Interviewer: How does a small helical protein grip a surface where acidic and basic side chains lie among aromatic rings and nonpolar patches? That is the problem posed by this site on a winged helix-turn-helix transcriptional regulator from Kordiimonas, and the candidate is a 69-residue minibinder.

Target: MEKQGTYQLEDEKAIVPEKLRSQCGIAAALDLIGDRWTLLIIRDLMFHGRNTYQEIQNGPEQISTSTLAAKLKMLEEKGLIGKEMYQENPVRHRYYLTSAGNRLRPVLLAIGKWADTEVEGIGCQPLFPQNDQDA

Starting binder: SEIEEFIELFEKWEAEGMTGDDAELFLEAFDHELEQNGGEMSPEIKQIFKNDYDKAKEIYEKALAEENQ

Modelled complex:
């Protein structure tokens, strides 16, 4: 006897956290991306075409080799990036954003826009449009 | 130092359990650290660095062998 198909509401969110401190989405997001390096690595992959270890490390914020290794490991474990080896001797990867990683785009844009308004000394360059009609 | 920080990070995570995929990442990270800071390493630090690289390579190669079985 064939069982009738059951529609199940599956959670289509890609990231399953190990542990939640609360049901607040901001708290969950901070546990994933709330350090000083993670969003900058995502920025480099998303906006600057920096997708090799050396290119990311040569960015203006001067991330150390150990910190970059730790953050790439964490980002891959959380499903925000993937990697593809393109050279073996020595080992070299290109890193890329997953769909979940790419969905951080509006978050990065909002942070940058807020900082552009609220933080002194930010340049006129780059990530964001000039005014609301351009956004 | 950055070299000692790198070694400490690797050894901590190796002790906690490292996947083949993690080891593959660290093989790349080791080479970048060597390229950038290798000239500043004492002979003692170079030996530790080499031993840790070999550990990462062993983990990676074991994972490859298991994946192919």
């Amino acid at each position: 006897m064939e069982k009738q198909g059951t529609y199940q509401l599956e959670d289509e969110k890609a990231i399953v956290p190990e542990k939640l401190r609360s049901q607040c989405g901001i708290a969950a997001a901070l546990d994933l991306i709330g350090d000083r390096w993670t969003l900058l690595i995502i920025r480099d992959l998303m906006f600057h075409g920096r997708n090799t270890y050396q290119e990311i490390q040569n960015g203006p914020e001067q991330i150390s080799t150990s910190t970059l290794a730790a953050k790439l490991k964490m980002l891959e474990e959380k499903g925000l990036i993937g990697k593809e080896m393109y050279q073996e001797n020595p080992v070299r990867h290109r890193y890329y954003l997953t769909s979940a990683g790419n969905r951080l785009r509006p978050v990065l844009l909002a942070i940058g826009k807020w900082a552009d308004t609220e933080v002194e000394g930010i340049g006129c360059q780059p990530l964001f449009p000039q005014n609301d009609q351009d956004a | 130092s950055e070299i000692e920080e790198f070694i400490e990070l690797f050894e901590k995570w190796e002790a906690e359990g490292m996947t083949g995929d993690d080891a593959e990442l660290f093989l790349e990270a080791f080479d970048h650290e060597l390229e950038q800071n290798g000239g500043e390493m004492s002979p003692e630090i170079k030996q530790i660095f080499k031993n840790d690289y070999d550990k990462a390579k062993e983990i990676y190669e074991k994972a490859l062998a298991e994946e192919n079985q």

Designer: It has to match shape and charge together, since burying a polar group costs energy unless that group finds a partner. Every structure and binding outcome here is computed, not measured.

The binder's first helix lies against the target's T65, S66, A70 and K73. Its second runs across both helical residues, including Y53, L72 and K73, and strand residues, including K83, R92 and H93. Each mutant is compared with the working design, the best so far.

Interviewer: What happens with E24D, in the binder's second helix?

Designer: It ranks far worse, so the starting design stays. E24 lies against the target's K83, M85 and H93, while aspartate, one carbon shorter, reaches only H93, with which it forms a hydrogen bond. The binder's L25 and E28 also lose some packing. The charge is unchanged, which suggests that reach matters.

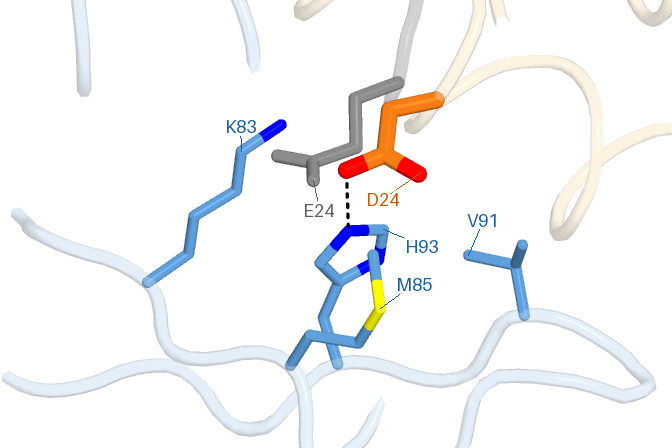
E24D near target K83, M85, V91 and H93, with the old side chain gray, the new one orange and target residues blue. Here and below, any dashes link polar atoms that lie close in one sampled model; the text goes by what most predictions agree on, which may be fewer bonds.

Interviewer: And H32V, farther along that helix?

Designer: Predicted affinity falls, and the histidine stays. H32 rests against the target's Y53, Q54 and R92. Valine keeps Y53 and Q54 but loses R92, and the binder's Q36 loses its hydrogen bond to target T65. Despite new contacts elsewhere, a short branched side chain seems a poor substitute for the ring.

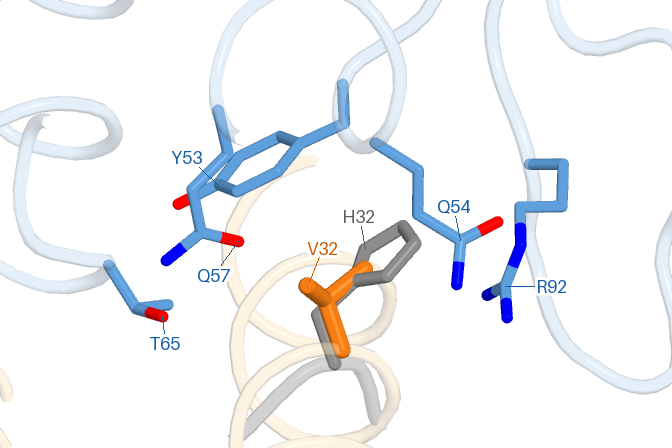
H32V with target Y53, Q54, Q57, T65 and R92.

Interviewer: What about reversing a charge in the first helix, with E5R?

Designer: That mutant ranks better and becomes the working design. Either side chain only grazes the target's S66, so direct contact explains little. Nearby, the binder's E2 gains hydrogen bonds to the side chain and backbone of S66, L9 loses contact with S66, and W13 shifts from target A70 to A69. The first helix appears to settle a little differently.

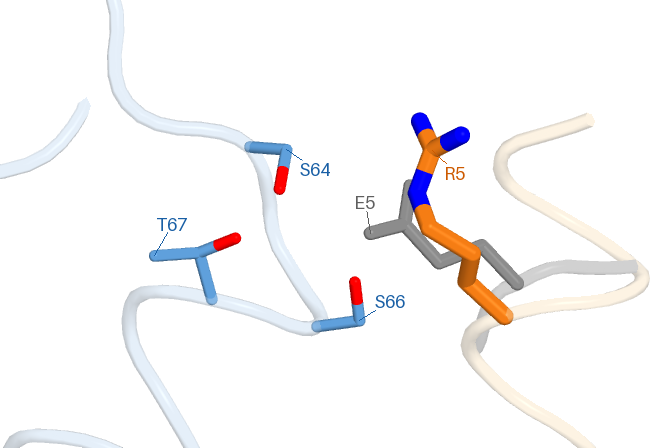
E5R with target S64, S66 and T67.

Interviewer: How does E24D fare with R5 in place?

Designer: Again it ranks far worse and is dropped. In this background E24 touches the target's M85 and hydrogen bonds to H93. Aspartate keeps that bond and lies against K83 and H93, but loses M85. The missing methionine contact is common to both backgrounds, making it a plausible cause.

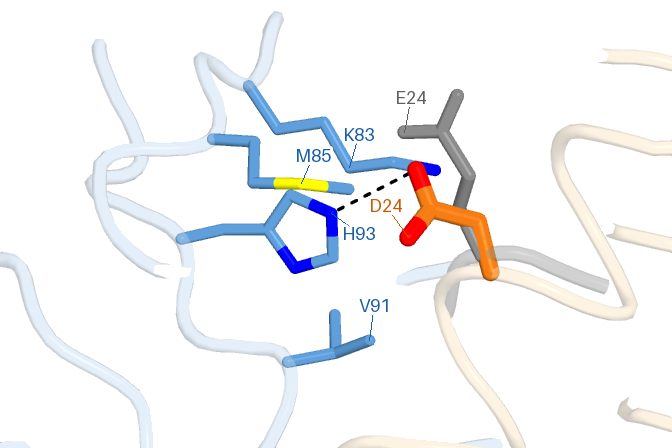
E24D in the R5 background, with target K83, M85, V91 and H93.

Interviewer: What does E28S do, in the middle of the second helix?

Designer: It is predicted to be severely damaging, so E28 remains. The glutamate nestles among the target's Y53, V91, R92 and H93, hydrogen bonding to the H93 backbone and to the H93 and Y95 side chains. With serine, the model cannot place the binder reliably. A short hydroxyl side chain presumably cannot span a network that a long carboxylate can.

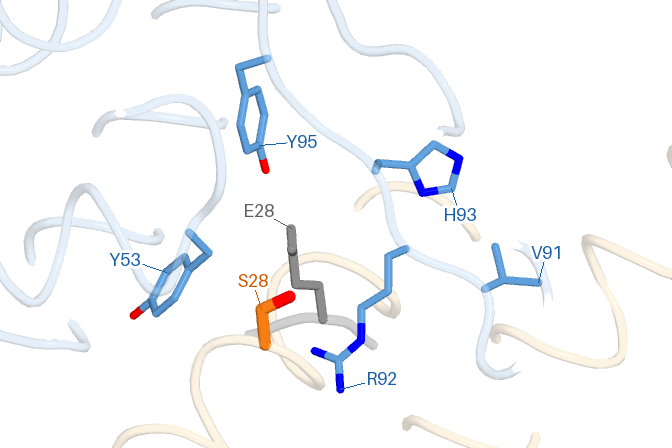
E28S with target Y53, V91, R92, H93 and Y95.

Interviewer: Suppose position 24 becomes nonpolar, with E24L?

Designer: This is expected to be a weaker binder and is not kept, though it suffers less than the aspartate. Leucine only brushes the target's K83, M85, V91 and H93, and cannot hydrogen bond. In the binder's third helix, Y60 also loses its packing on target M85 and its hydrogen bond to E88. Glutamate's length and unbranched stem may fit here better than either alternative.

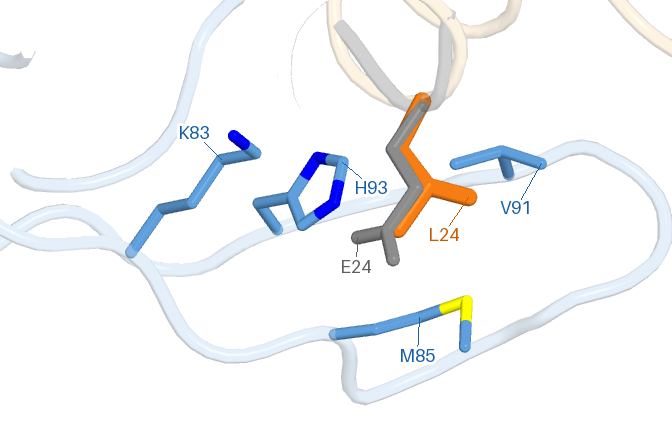
E24L with target K83, M85, V91 and H93.

Interviewer: And its neighbor, with L25Q?

Designer: Predicted affinity falls sharply, and leucine is retained. L25 sits against the target's L72 and K73, whose long hydrocarbon stem can serve as a nonpolar surface. The glutamine mutant has no dependable binding arrangement. Its size is similar, so the likely trouble is a polar amide in a greasy spot.

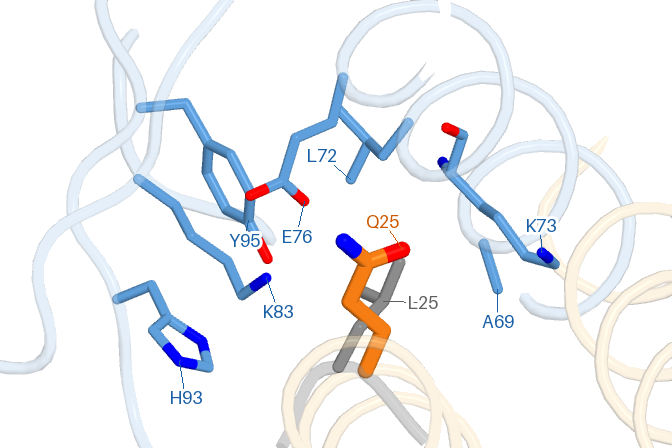
L25Q laid onto the earlier design's pose, with target A69, L72, K73, E76, K83, H93 and Y95.

Interviewer: How about L27S?

Designer: It is far inferior by the score and is set aside. L27 has just the target's V91 as a partner, yet with serine the complex becomes uncertain. That nonpolar contact may matter more than it looks, or leucine may help support the binder's own helix. The predictions don't separate those possibilities.

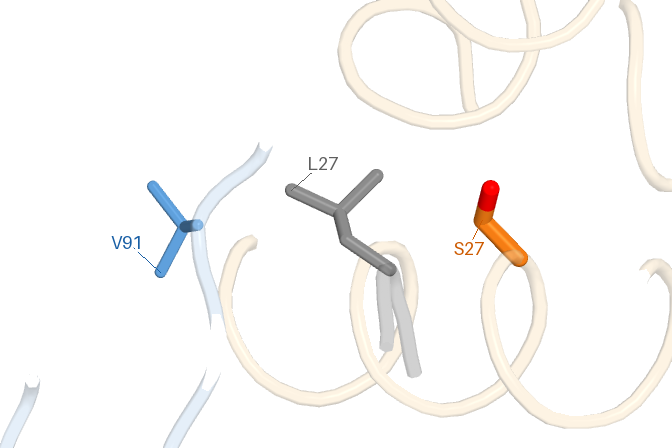
L27S with target V91.

Interviewer: What comes of E33K?

Designer: The mutant ranks far worse, so E33 stays. Both glutamate and lysine lie against the target's T65, and the contacts don't explain the loss. An electrostatic preference is possible, but that is only an inference.

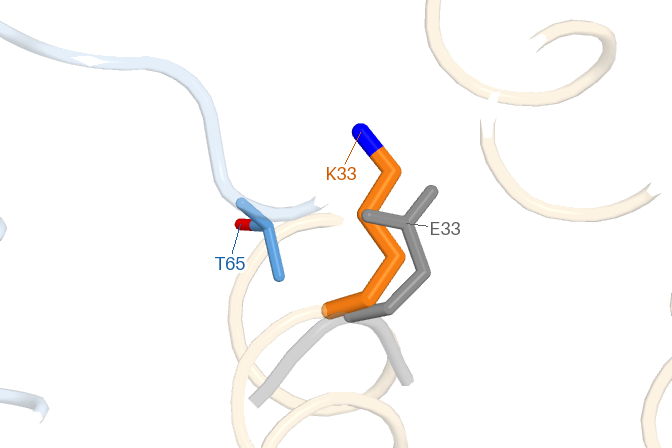
E33K with target T65.

Interviewer: Back in the first helix, what is the effect of R5Q?

Designer: It is predicted to be tolerated, ranking about the same, and the working design keeps R5. Glutamine skims the target's S66 just as arginine does. The binder's E2 loses its hydrogen bonds to S66, while small contacts appear elsewhere, so those bonds look dispensable.

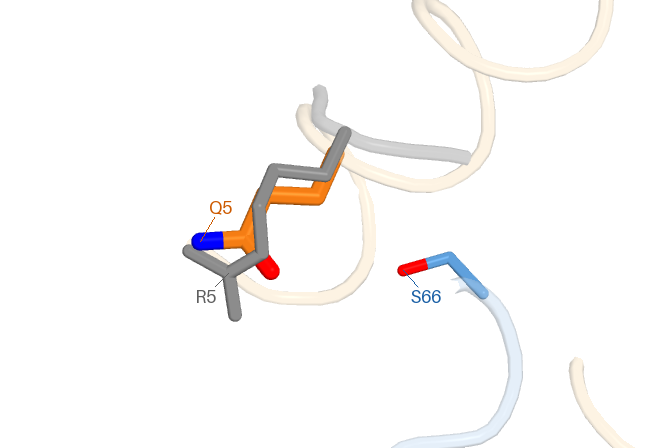
R5Q with target S66.

Interviewer: And a smaller side chain, R5S?

Designer: Predicted affinity is essentially unchanged, and R5 again stays. Serine also makes only glancing contact with the target's S66. With three such different side chains ranking alike, the earlier gain probably comes from removing glutamate rather than from anything special about arginine.

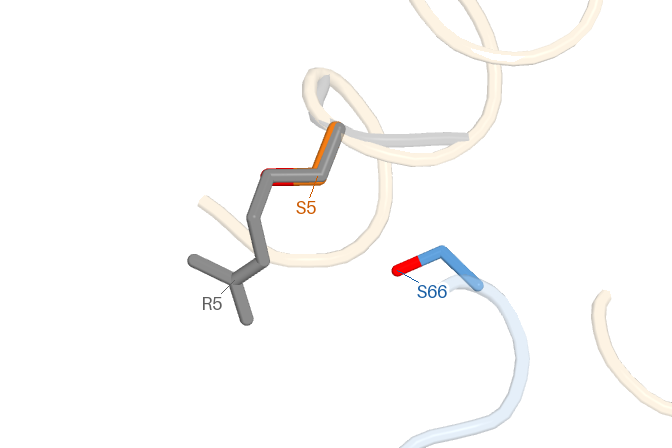
R5S with target S66.

Interviewer: What does L25A give?

Designer: A much weaker binder is expected, and it is not carried forward. No trustworthy pose emerges. Alanine is nonpolar and suits a helix, but its methyl group probably cannot fill the space leucine occupies against the target's L72 and K73. The position seems to need bulk too.

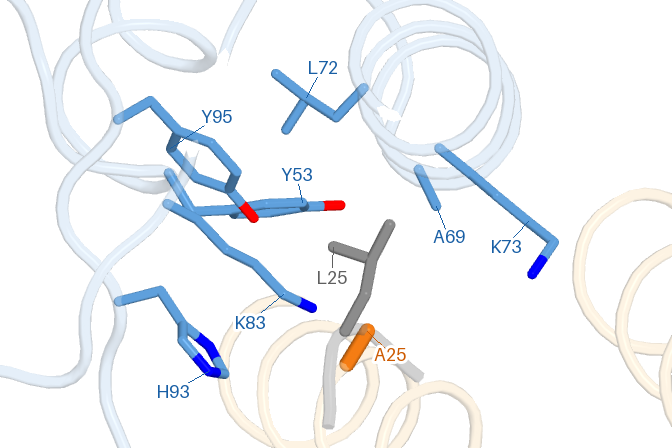
L25A with target Y53, A69, L72, K73, K83, H93 and Y95.

Interviewer: What about W13E, in the first helix?

Designer: That replacement is predicted to be very damaging and is discarded. The tryptophan covers the target's A69 and K73, and with glutamate the binder's placement is unresolved. One might expect an acid to pair with the lysine, but that possibility apparently cannot make up for losing a broad ring.

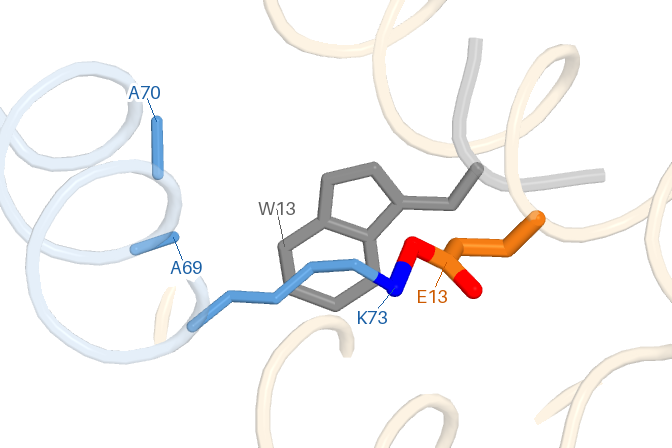
W13E with target A69, A70 and K73.

Interviewer: And D22S, early in the second helix?

Designer: It ranks worse, so the aspartate remains. D22 forms a salt bridge with the target's K73, while sitting near the like-charged E77. Serine escapes that repulsion and still touches K73, but cannot form the bridge. The binder's E16 pairs with K73 instead, seemingly without fully compensating.

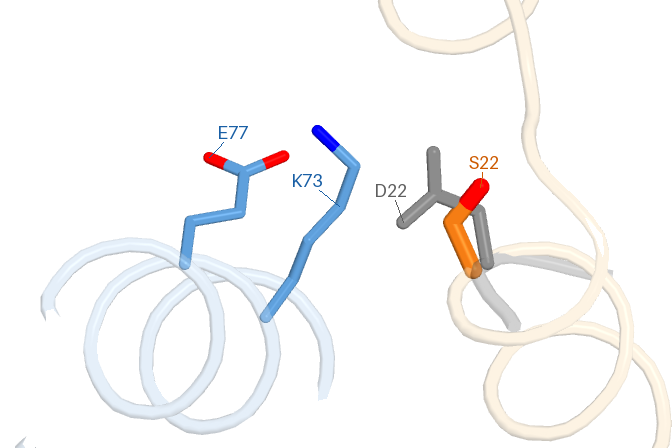
D22S with target K73 and E77.

Interviewer: How does an aromatic ring do at position 25, with L25F?

Designer: It ranks about level with the working design, which keeps leucine. Phenylalanine holds on to the target's L72 and K73 and extends to E76, K83 and Y95. The binder's E24 gains a salt bridge to K83 but loses its hydrogen bond to H93, and D21 loses its backbone hydrogen bond to K83. There appears to be room for a larger nonpolar group, with gains and losses perhaps canceling.

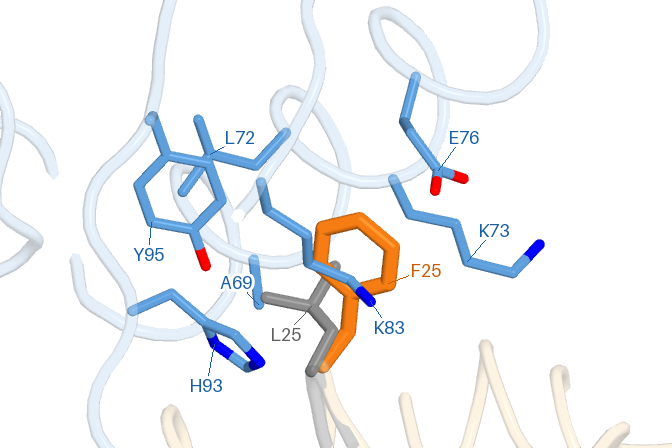
L25F with target A69, L72, K73, E76, K83, H93 and Y95.

Interviewer: And W13M?

Designer: By the score it is far inferior, and tryptophan stays. Methionine still touches the target's K73 but trades A69 for A70, and the binder's Y60 loses its contacts with M85 and E88. Taken with the glutamate result, this suggests that the large, flat ring matters beyond simply being nonpolar.

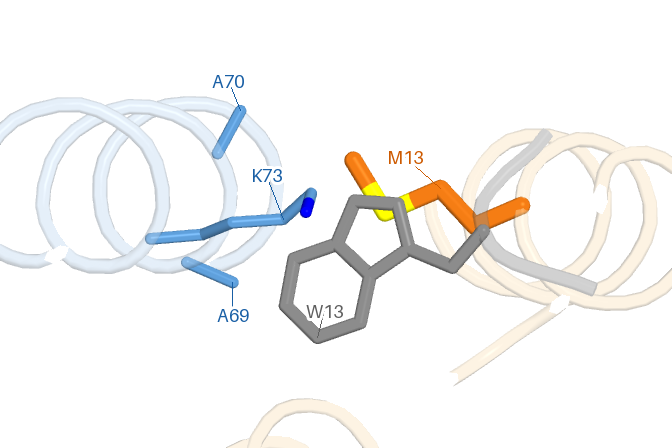
W13M with target A69, A70 and K73.

Interviewer: What happens with L25R?

Designer: Predicted affinity drops steeply, so it is not adopted. The model finds no convincing arrangement. Arginine has bulk, but would bring a positive charge into leucine's place by the target's L72 and K73. That fits the pattern here, where only large nonpolar side chains hold up.

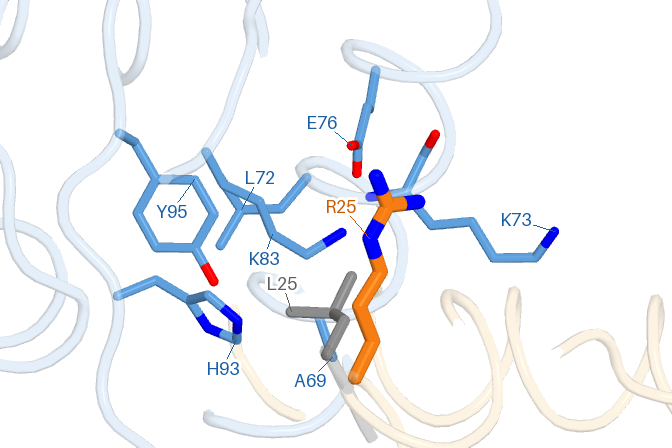
L25R laid onto the earlier design's pose, with target A69, L72, K73, E76, K83, H93 and Y95.

Interviewer: And D21S, near the start of the second helix?

Designer: It is predicted to be advantageous and joins R5 in the working design. D21 forms a salt bridge with the target's K83 but lies close to the acidic E76. Serine gives up the bridge, hydrogen bonds to both E76 and K83, and keeps the backbone hydrogen bond to K83. A hydroxyl can both donate and accept, which probably suits a spot between opposite charges. The binder's E24 loses its hydrogen bond to H93, so that bond seems not to be essential.

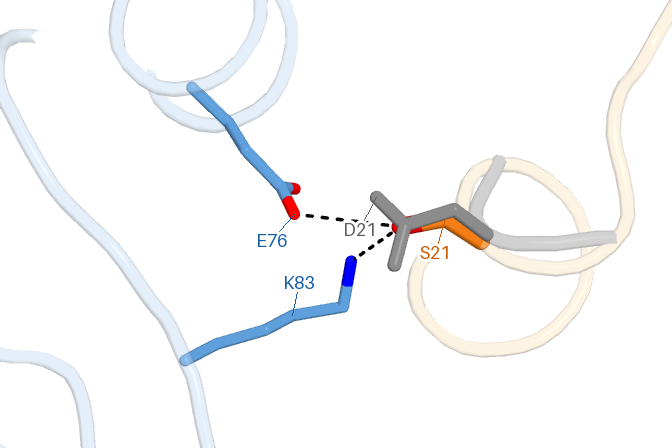
D21S with target E76 and K83.

Interviewer: Which design comes out best overall?

Designer: E5R/D21S, which ranks far better than the start and has a confidently predicted interface.

Final binder: SEIERFIELFEKWEAEGMTGSDAELFLEAFDHELEQNGGEMSPEIKQIFKNDYDKAKEIYEKALAEENQ

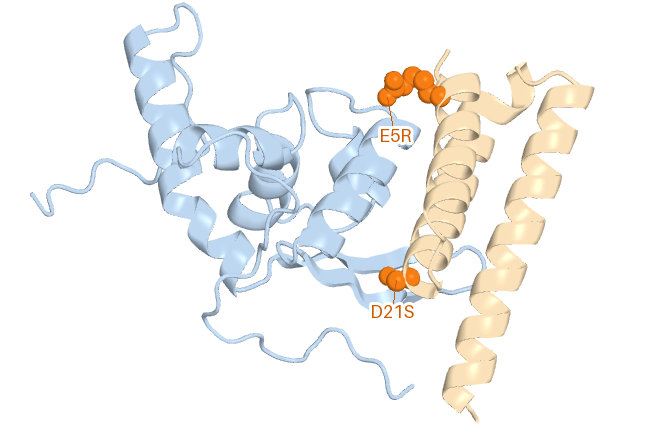
The whole final complex, with the target pale blue, the binder pale orange and the side chains that differ from the start as orange spheres.

Interviewer: So what does this target want from a binder?

Designer: The predictions favor a nonpolar core: tryptophan at binder position 13 over the target's A69 and K73, leucine or phenylalanine at 25 against L72 and K73, and leucine at 27 beside V91. Around it they favor glutamate at 28 for the network with H93 and Y95, glutamate at 24 reaching M85, histidine at 32 by Y53 and Q54, and glutamate rather than lysine at 33.

Charge is best judged spot by spot. Aspartate is favored at 22, where it pairs with the target's K73, but neutral serine is favored at 21, between E76 and K83. Position 5 accepts arginine, glutamine or serine. The changes to avoid, by these predictions, are shortening the glutamates at 24 and 28, putting small or polar side chains into the core, swapping the tryptophan for a flexible chain, and leaving the original acids at 5 and 21.